User: The target is a CARD domain-containing protein from Percomorphaceae.

Target sequence: MLLTVYSQFIDRVSEPVLKKLLDKLLEQHVINDQEMESVRSQQSRADKARDVIDTVRRKGSKASSLLIDALCEEDPCLFTELNLM

Starting antibody Fv, numbered sequentially along each chain: VH: QVQLVQSGGEVKKPGASVKVSCKASGYTGRPSILSWVRQAPGQGLEWMGWIIVKPDFTNYEQKFQGRVTMTTDTSTGTAYMELRSLTSDDTAVYYCARNLRAVFFGATSGALGVWGQGTTVTVSS VL: DIQLTQSPDSLAVSLGERATINCKSSQSLYDDDYGENALAWYQQKPGQPPKLLIYWEDKLASGVPDRFSGSGSGTDFTLTISSLQAEDVAVYYCQQQFNRIITFGGGTKVDIK

In silico complex, binder last:
Amino acid sequence: MLLTVYSQFIDRVSEPVLKKLLDKLLEQHVINDQEMESVRSQQSRADKARDVIDTVRRKGSKASSLLIDALCEEDPCLFTELNLM
Amino acid sequence: QVQLVQSGGEVKKPGASVKVSCKASGYTGRPSILSWVRQAPGQGLEWMGWIIVKPDFTNYEQKFQGRVTMTTDTSTGTAYMELRSLTSDDTAVYYCARNLRAVFFGATSGALGVWGQGTTVTVSS
Amino acid sequence: DIQLTQSPDSLAVSLGERATINCKSSQSLYDDDYGENALAWYQQKPGQPPKLLIYWEDKLASGVPDRFSGSGSGTDFTLTISSLQAEDVAVYYCQQQFNRIITFGGGTKVDIK
Repeated sequence: MLLTVYSQFIDRVSEPVLKKLLDKLLEQHVINDQEMESVRSQQSRADKARDVIDTVRRKGSKASSLLIDALCEEDPCLFTELNLM
Repeated sequence: QVQLVQSGGEVKKPGASVKVSCKASGYTGRPSILSWVRQAPGQGLEWMGWIIVKPDFTNYEQKFQGRVTMTTDTSTGTAYMELRSLTSDDTAVYYCARNLRAVFFGATSGALGVWGQGTTVTVSS
Repeated sequence: DIQLTQSPDSLAVSLGERATINCKSSQSLYDDDYGENALAWYQQKPGQPPKLLIYWEDKLASGVPDRFSGSGSGTDFTLTISSLQAEDVAVYYCQQQFNRIITFGGGTKVDIK
């Protein structure tokens, strides 16, 4: 069984990168202050990562594209390993 | 809508270098991936590598590793490909091409949706 | 490394007739996350850059006439031109990306019979 890119993002994104992703998403109005605080309230890095990706996916393809752009800027190695290019 | 405009053709002697530019009109400041693909006369397409425009992050095909350098100027949306130690086997049309964007969190097809017009490089004694 | 083998090398088809071009990959191109095969097709006319026709096996690129279609399975793929037009005389390439490496097929030249 192949791991999905969804699960690989959750497993592999670091907390420092995740914080930078959140800052970019807030700056670009992809997420609001309440959604930012919801992510920050999660206990684990993995739960934070899941909350981010689920929130972005619910908002549609433009929001997903902006998260992908932010990942490219902040962790190009992971970006390319996930084939998000 | 992005258009890719490349620099003009060049004639080079063996052992020289060539630097081809590729400018994205309508560049938005967003990350994009540019591939460089060449085509020798009467031959098929040969992928050379790609570069992420922002940040500069490269992946070169093994054949060109050590001879190629890809760079960008993100302020202008211009990419550059430099090929060194030219031989007659490097005579080709050189294209830049941009990946289709991922629209969902998953792999892309790797499809190249926008192509430059090509730059002819002729290497002759 | 994934290899793409196109067949035939060249093909002559009468105007208005069906043209069929094959591409075989050395391993599956199925993407579990998308549920699609990651194969693209390009058209290249003399003196022009390649033009994207098909991506994700069967998705028509913007502005491509619907006489072009793609089909296939995990390793065997087909580009079909349902009714060949004069402007379809070109070389056609398949393409994939695996592990950050892009590979093209060798090309299939289509001419009018």

All structures and binding effects here come from prediction, not from measurement.

The first round swaps VH Arg30→His and VH Thr108→Val. What happens?

Expert: VH Arg30, in CDR-H1, forms a salt bridge with target Asp69 and a hydrogen bond to Ser65. VH Thr108, in CDR-H3, hydrogen-bonds to the backbone of target Asn83 and Met85. The variant is less likely to bind, by the model, and has no reliable pose. Losing either the charge or the hydroxyl could be responsible.

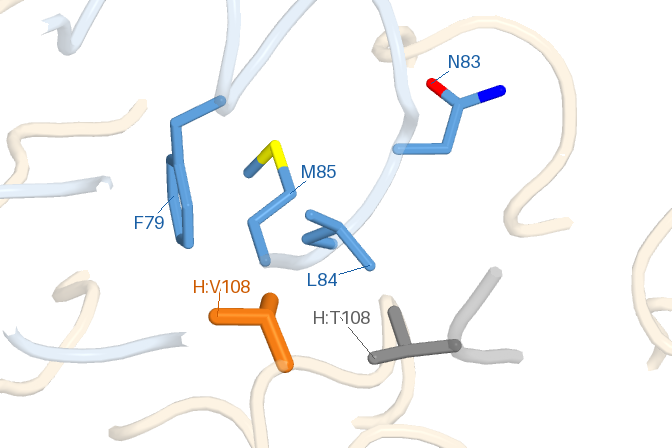
VH Thr108→Val overlaid on the earlier pose near target Asn83 and Met85, with the old side chain gray, the new one orange and target residues blue. Throughout, dashed lines are the polar contacts of just the one model drawn; the discussion ignores those that don't recur across predictions.

User: What about VH Asn99→Leu with VH Ala102→Ile?

Expert: In CDR-H3, VH Asn99 grazes target Met85, and VH Ala102 grazes Ile68 and Leu84. The pair is computed to be about neutral, so the starting design remains the current lead. VH Leu99 rests against Met85, VH Ile102 finds no stable partner, and VH Phe105 loses several hydrophobic contacts while gaining one. Gains and losses may cancel.

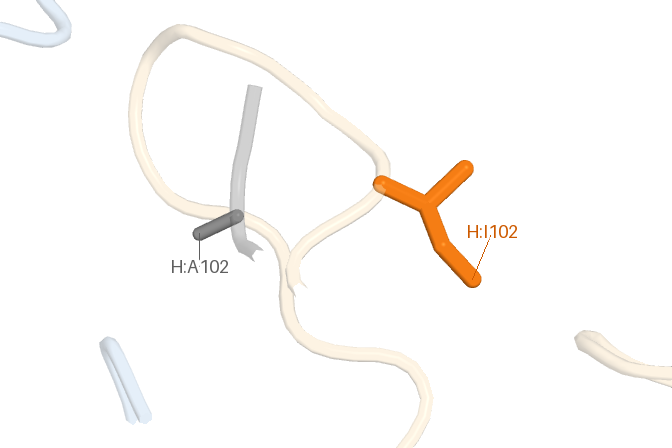
VH Ala102→Ile, with the old binder overlaid on the new pose and no target residue close enough to draw.

User: And VL Gln97→Thr with VL Arg100→Asp?

Expert: In CDR-L3, VL Gln97 brushes target Met85, while VL Arg100 lies against Thr80 and pairs with Glu81. These swaps are computed to be unfavorable, with no dependable pose. Aspartate might repel Glu81, though the two effects cannot be separated.

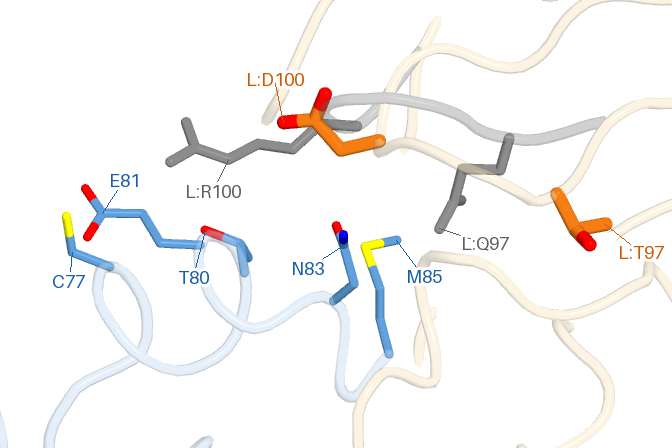
VL Gln97→Thr and VL Arg100→Asp overlaid on the earlier pose near target Thr80, Glu81 and Met85.

User: What does VH Pro31→Ala do?

Expert: The proline sits against Asp69, Cys72 and Glu73 on a target helix. With alanine, the design is less likely to bind, by the model. The pose is too uncertain to explain why.

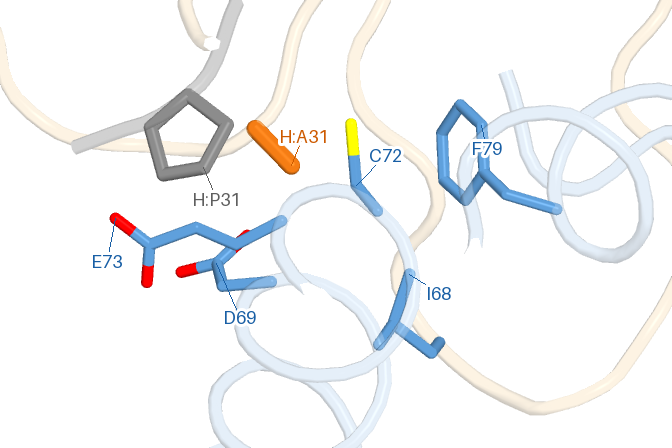
VH Pro31→Ala beside target Asp69, Cys72 and Glu73.

User: How about VH Phe104→Gly?

Expert: This CDR-H3 phenylalanine only skims target Ile68. Removing it is computed to be strongly favorable, giving a new current lead. The glycine backbone hydrogen-bonds to target Ser61 and Ser65, while VH Phe105 reaches Ser64 and VH Ala107 reaches Leu84, although a few other contacts go. Shedding an underused ring probably lets the loop settle against the helix.

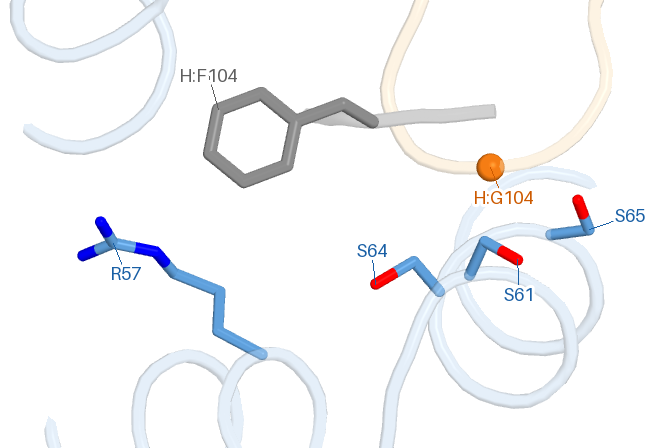
VH Phe104→Gly near target Ser61, Ser64 and Soft-packed Ser65.

User: Next is VH Pro55→Lys.

Expert: In CDR-H2, VH Pro55 rests on target Glu73 and Pro76. The swap is computed to be unfavorable. Lysine hydrogen-bonds to the Glu73 backbone but gives up Pro76, and VH Ile52 loses target Phe79. The compact proline ring probably fits better here.

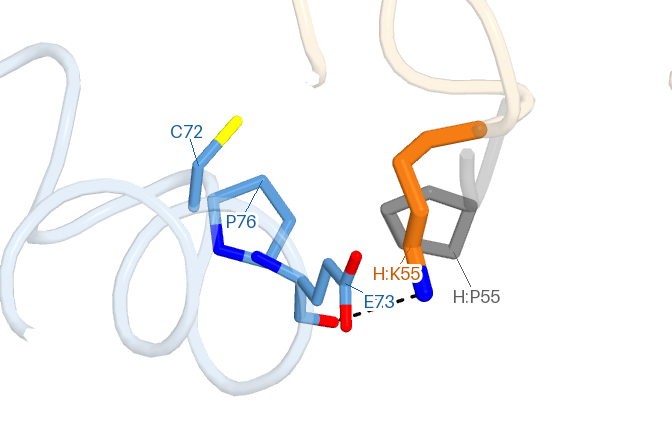
VH Pro55→Lys beside target Glu73 and Pro76.

User: What about VH Lys54→Leu with VH Pro55→Ala?

Expert: VH Lys54 lightly touches target Glu73, and VH Pro55 spans Glu73 and Pro76. By the model, this variant is less likely to bind. VH Leu54 lies against Glu73 but cannot complement its charge, and VH Ala55 keeps only Pro76. Neither replacement for the proline covers both target residues, which may matter.

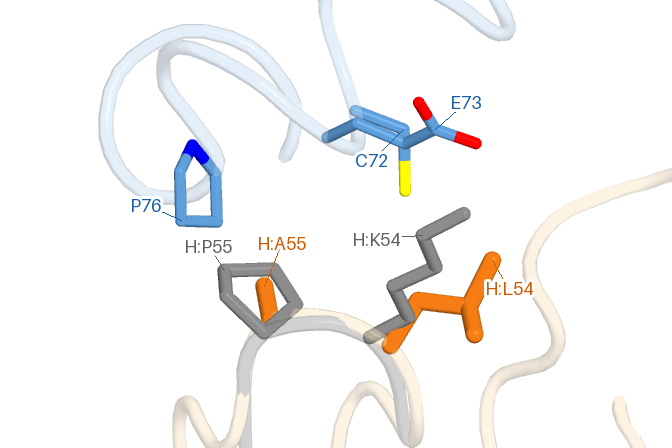
VH Lys54→Leu and VH Pro55→Ala near target Glu73 and Pro76.

User: And VH Val103→Pro with VL Asp33→Asn?

Expert: VH Val103 grazes target Ser61 and Ser65. VL Asp33, in CDR-L1, hydrogen-bonds to target Met1 and Thr4 and touches Val5. The result is more likely to bind, by the model, and becomes the current lead. VL Asn33 keeps Val5 and now hydrogen-bonds to Gln8 and the Leu82 backbone. VH Pro103 hardly meets the target, and VH Gly104 loses its bond to Ser61. The amide's ability to donate hydrogen bonds may help, as may a stiffer CDR-H3.

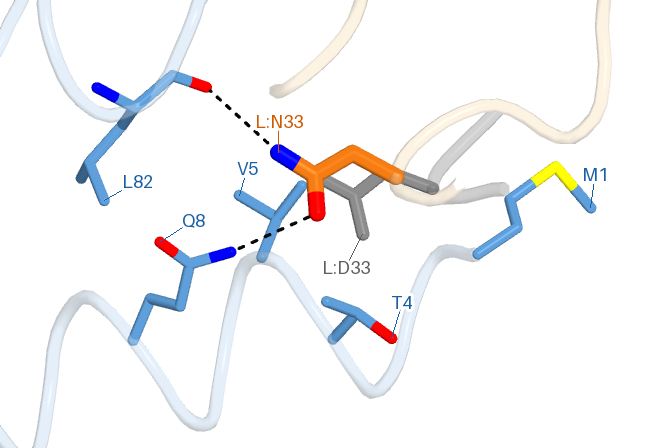
VL Asp33→Asn among target Met1, Thr4, Val5, Gln8 and Leu82.

User: What comes of VH Phe57→Leu with VL Tyr34→His?

Expert: VH Phe57 covers target Pro76 and Cys77, and VL Tyr34 hydrogen-bonds to the backbone of target Asn83. Together the swaps are computed to be unfavorable. VH Leu57 retains only Pro76, and VL His34 touches Asn83 without that bond. Both may simply be too short.

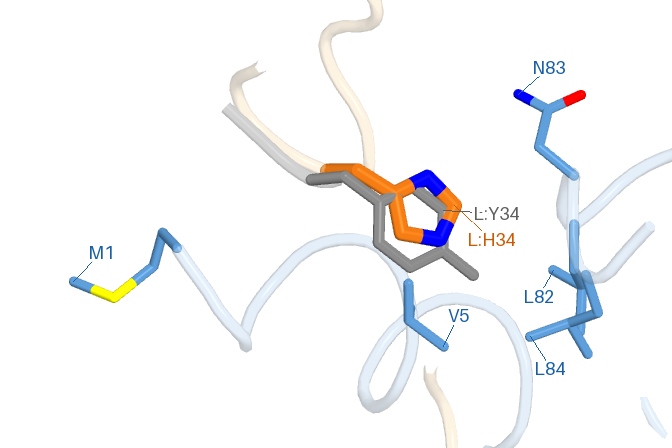
VL Tyr34→His near target Leu82, Asn83 and Leu84.

User: How do VH Phe105→Ser and VL Asn33→Leu fare?

Expert: VH Phe105 nestles among target Tyr6, Ile53, Val56, Ser64, Leu67 and Ile68, while VL Asn33 bonds to Gln8 and Leu82. The variant is much less likely to bind, by the model. VH Ser105 merely brushes target Met1, and VL Leu33 touches Val5 and Leu82 without hydrogen bonds. Vacating the hydrophobic pocket is the likelier cause, though it is not isolated.

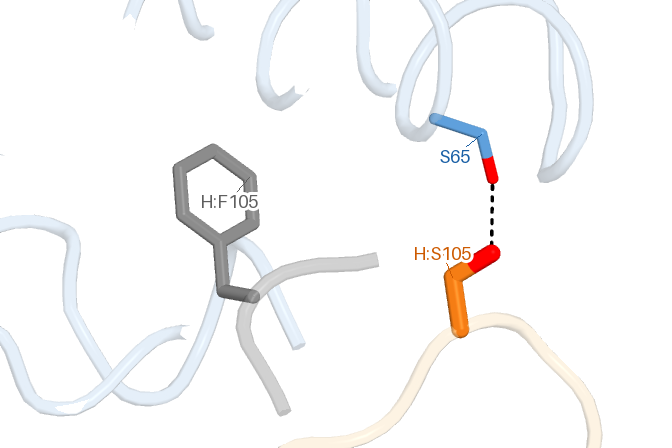
VH Phe105→Ser near target Ser65, with the old binder overlaid on the new pose.

User: What about VH Pro31→Ala with VH Asn99→Leu?

Expert: VH Pro31 contacts target Asp69, Cys72 and Glu73, and VH Asn99 just reaches Met85. This combination is computed to be favorable and becomes the current lead. VH Ala31 stays against Asp69 and Cys72 and adds a backbone hydrogen bond to Asp69, using an NH that proline lacks. VH Leu99 gives Met85 a nonpolar partner. Alanine alone fared worse in the starting design, so its value seems to depend on the leucine or on the intervening swaps.

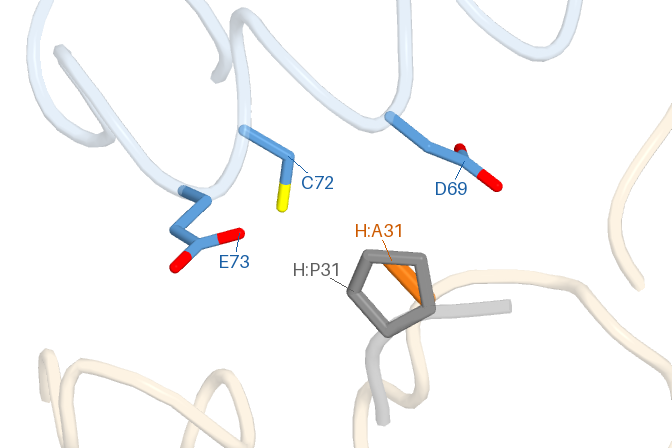
VH Pro31→Ala beside target Asp69, Cys72 and Glu73.

User: And VH Gly29→Ser with VH Arg30→Ala?

Expert: VH Gly29 skims target Asp69, while VH Arg30 lies along Ser65 and forms its salt bridge with Asp69. The pair is computed to be strongly unfavorable. VH Ser29 has no lasting contact, VH Ala30 scarcely reaches Asp69, and VH Ala31 no longer rests on it. The missing charge pair is the probable cause.

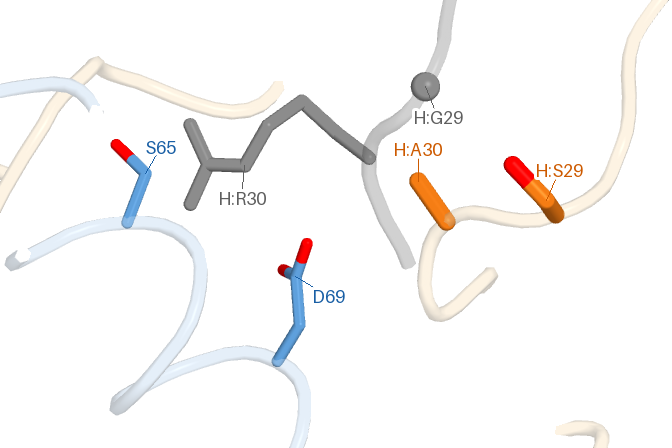
VH Gly29→Ser and VH Arg30→Ala near target Ser65 and Asp69.

User: What if VH Arg30→Ala comes with VH Ile33→Thr?

Expert: The arginine holds target Ser65 and Asp69, and VH Ile33 leans on Phe79. By the model, this design is far less likely to bind, and no credible pose emerges. A smaller, polar threonine may add to the cost of losing arginine.

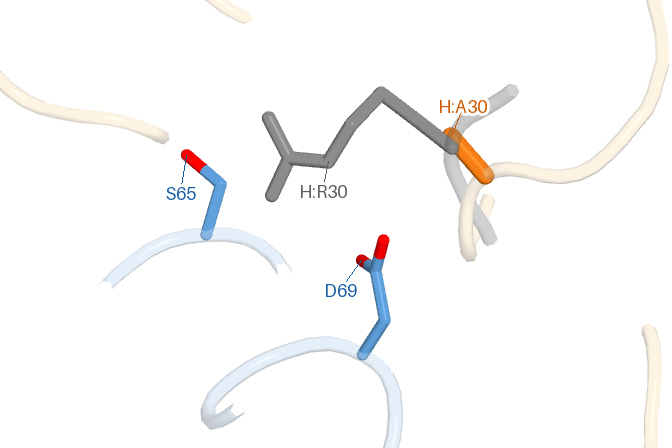
VH Arg30→Ala near target Ser65 and Asp69.

User: And VH Arg30→Ala alone?

Expert: VH Arg30 starts from the same contacts with target Ser65 and Asp69. The single swap is computed to be strongly unfavorable. Alanine makes only glancing contact with Asp69, so this side chain appears essential. Its loss could account for both preceding rounds.

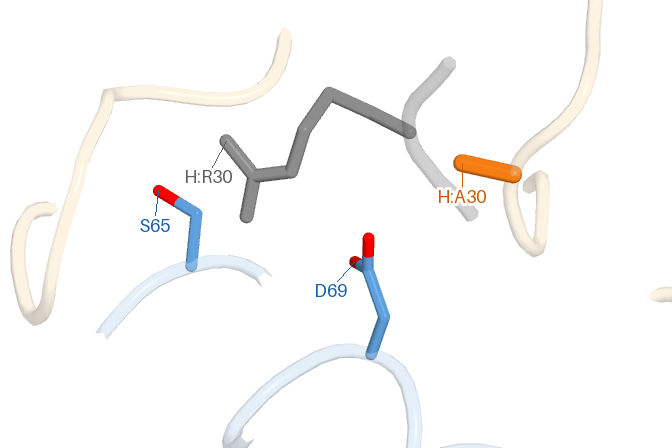
VH Arg30→Ala beside target Ser65 and Asp69.

User: How about VH Phe57→Tyr with VL Tyr34→Asp?

Expert: VH Phe57 rests on target Pro76 and Cys77, and VL Tyr34 bonds to the Asn83 backbone. The variant is much less likely to bind, by the model. VH Tyr57 preserves both contacts, whereas VL Asp34 loses Asn83 and only grazes Met1. That points toward the aspartate, without proving it.

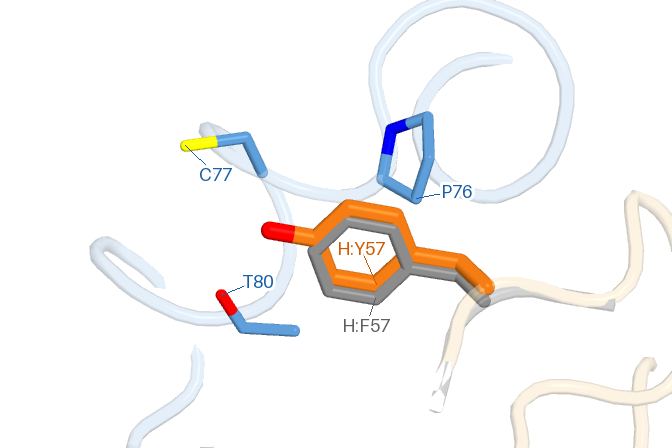
VH Phe57→Tyr beside target Pro76, Cys77 and Thr80.

User: What about VH Pro103→Tyr with VH Gly104→Leu?

Expert: VH Pro103 brushes target Ser61 and Ser65, and the VH Gly104 backbone bonds to Ser65. These swaps are computed to be strongly unfavorable, leaving no trustworthy pose. Added bulk probably keeps the loop off the helix, consistent with the earlier gain from removing VH Phe104.

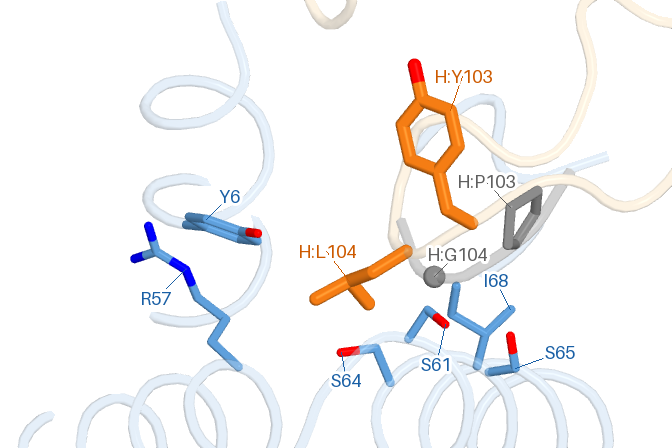
VH Pro103→Tyr and VH Gly104→Leu near target Ser61, Ser64, Ser65 and Ile68.

User: Which design is best overall, and what does this target want?

Expert: The best is the current lead, carrying VH Pro31→Ala, Asn99→Leu, Val103→Pro and Phe104→Gly, plus VL Asp33→Asn. By the model, it is far more likely to bind than the start, and its predicted interface is confident.

Its sequence: VH: QVQLVQSGGEVKKPGASVKVSCKASGYTGRASILSWVRQAPGQGLEWMGWIIVKPDFTNYEQKFQGRVTMTTDTSTGTAYMELRSLTSDDTAVYYCARLLRAPGFGATSGALGVWGQGTTVTVSS VL: DIQLTQSPDSLAVSLGERATINCKSSQSLYDDNYGENALAWYQQKPGQPPKLLIYWEDKLASGVPDRFSGSGSGTDFTLTISSLQAEDVAVYYCQQQFNRIITFGGGTKVDIK

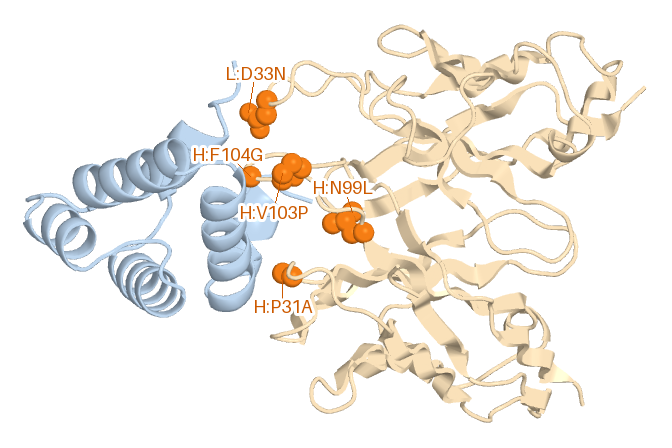
The whole final complex, with the target pale blue, the binder pale orange and side chains that differ from the start as orange spheres.

The clearest preferences in the predictions are arginine at VH 30, joining VH Arg101 at target Asp69, and glycine at VH 104, whose backbone meets Ser65. They also favor keeping the ring of VH Phe105 in the hydrophobic pocket by target Ile53 and Ile68, and VH Pro55 against Glu73 and Pro76.

With less certainty, since these were changed in pairs, they favor an aromatic at VH 57 over target Pro76 and Cys77, tyrosine at VL 34 reaching Asn83, and nonpolar side chains at VH 33 and VH 99 facing Phe79 and Met85. VH Ala31, VH Pro103 and VL Asn33 are supported only in combination.

They argue against removing the positive charge at VH 30, adding bulk at VH 104 or shrinking the interface aromatics, and more tentatively against aspartate at VL 34 or VL 100.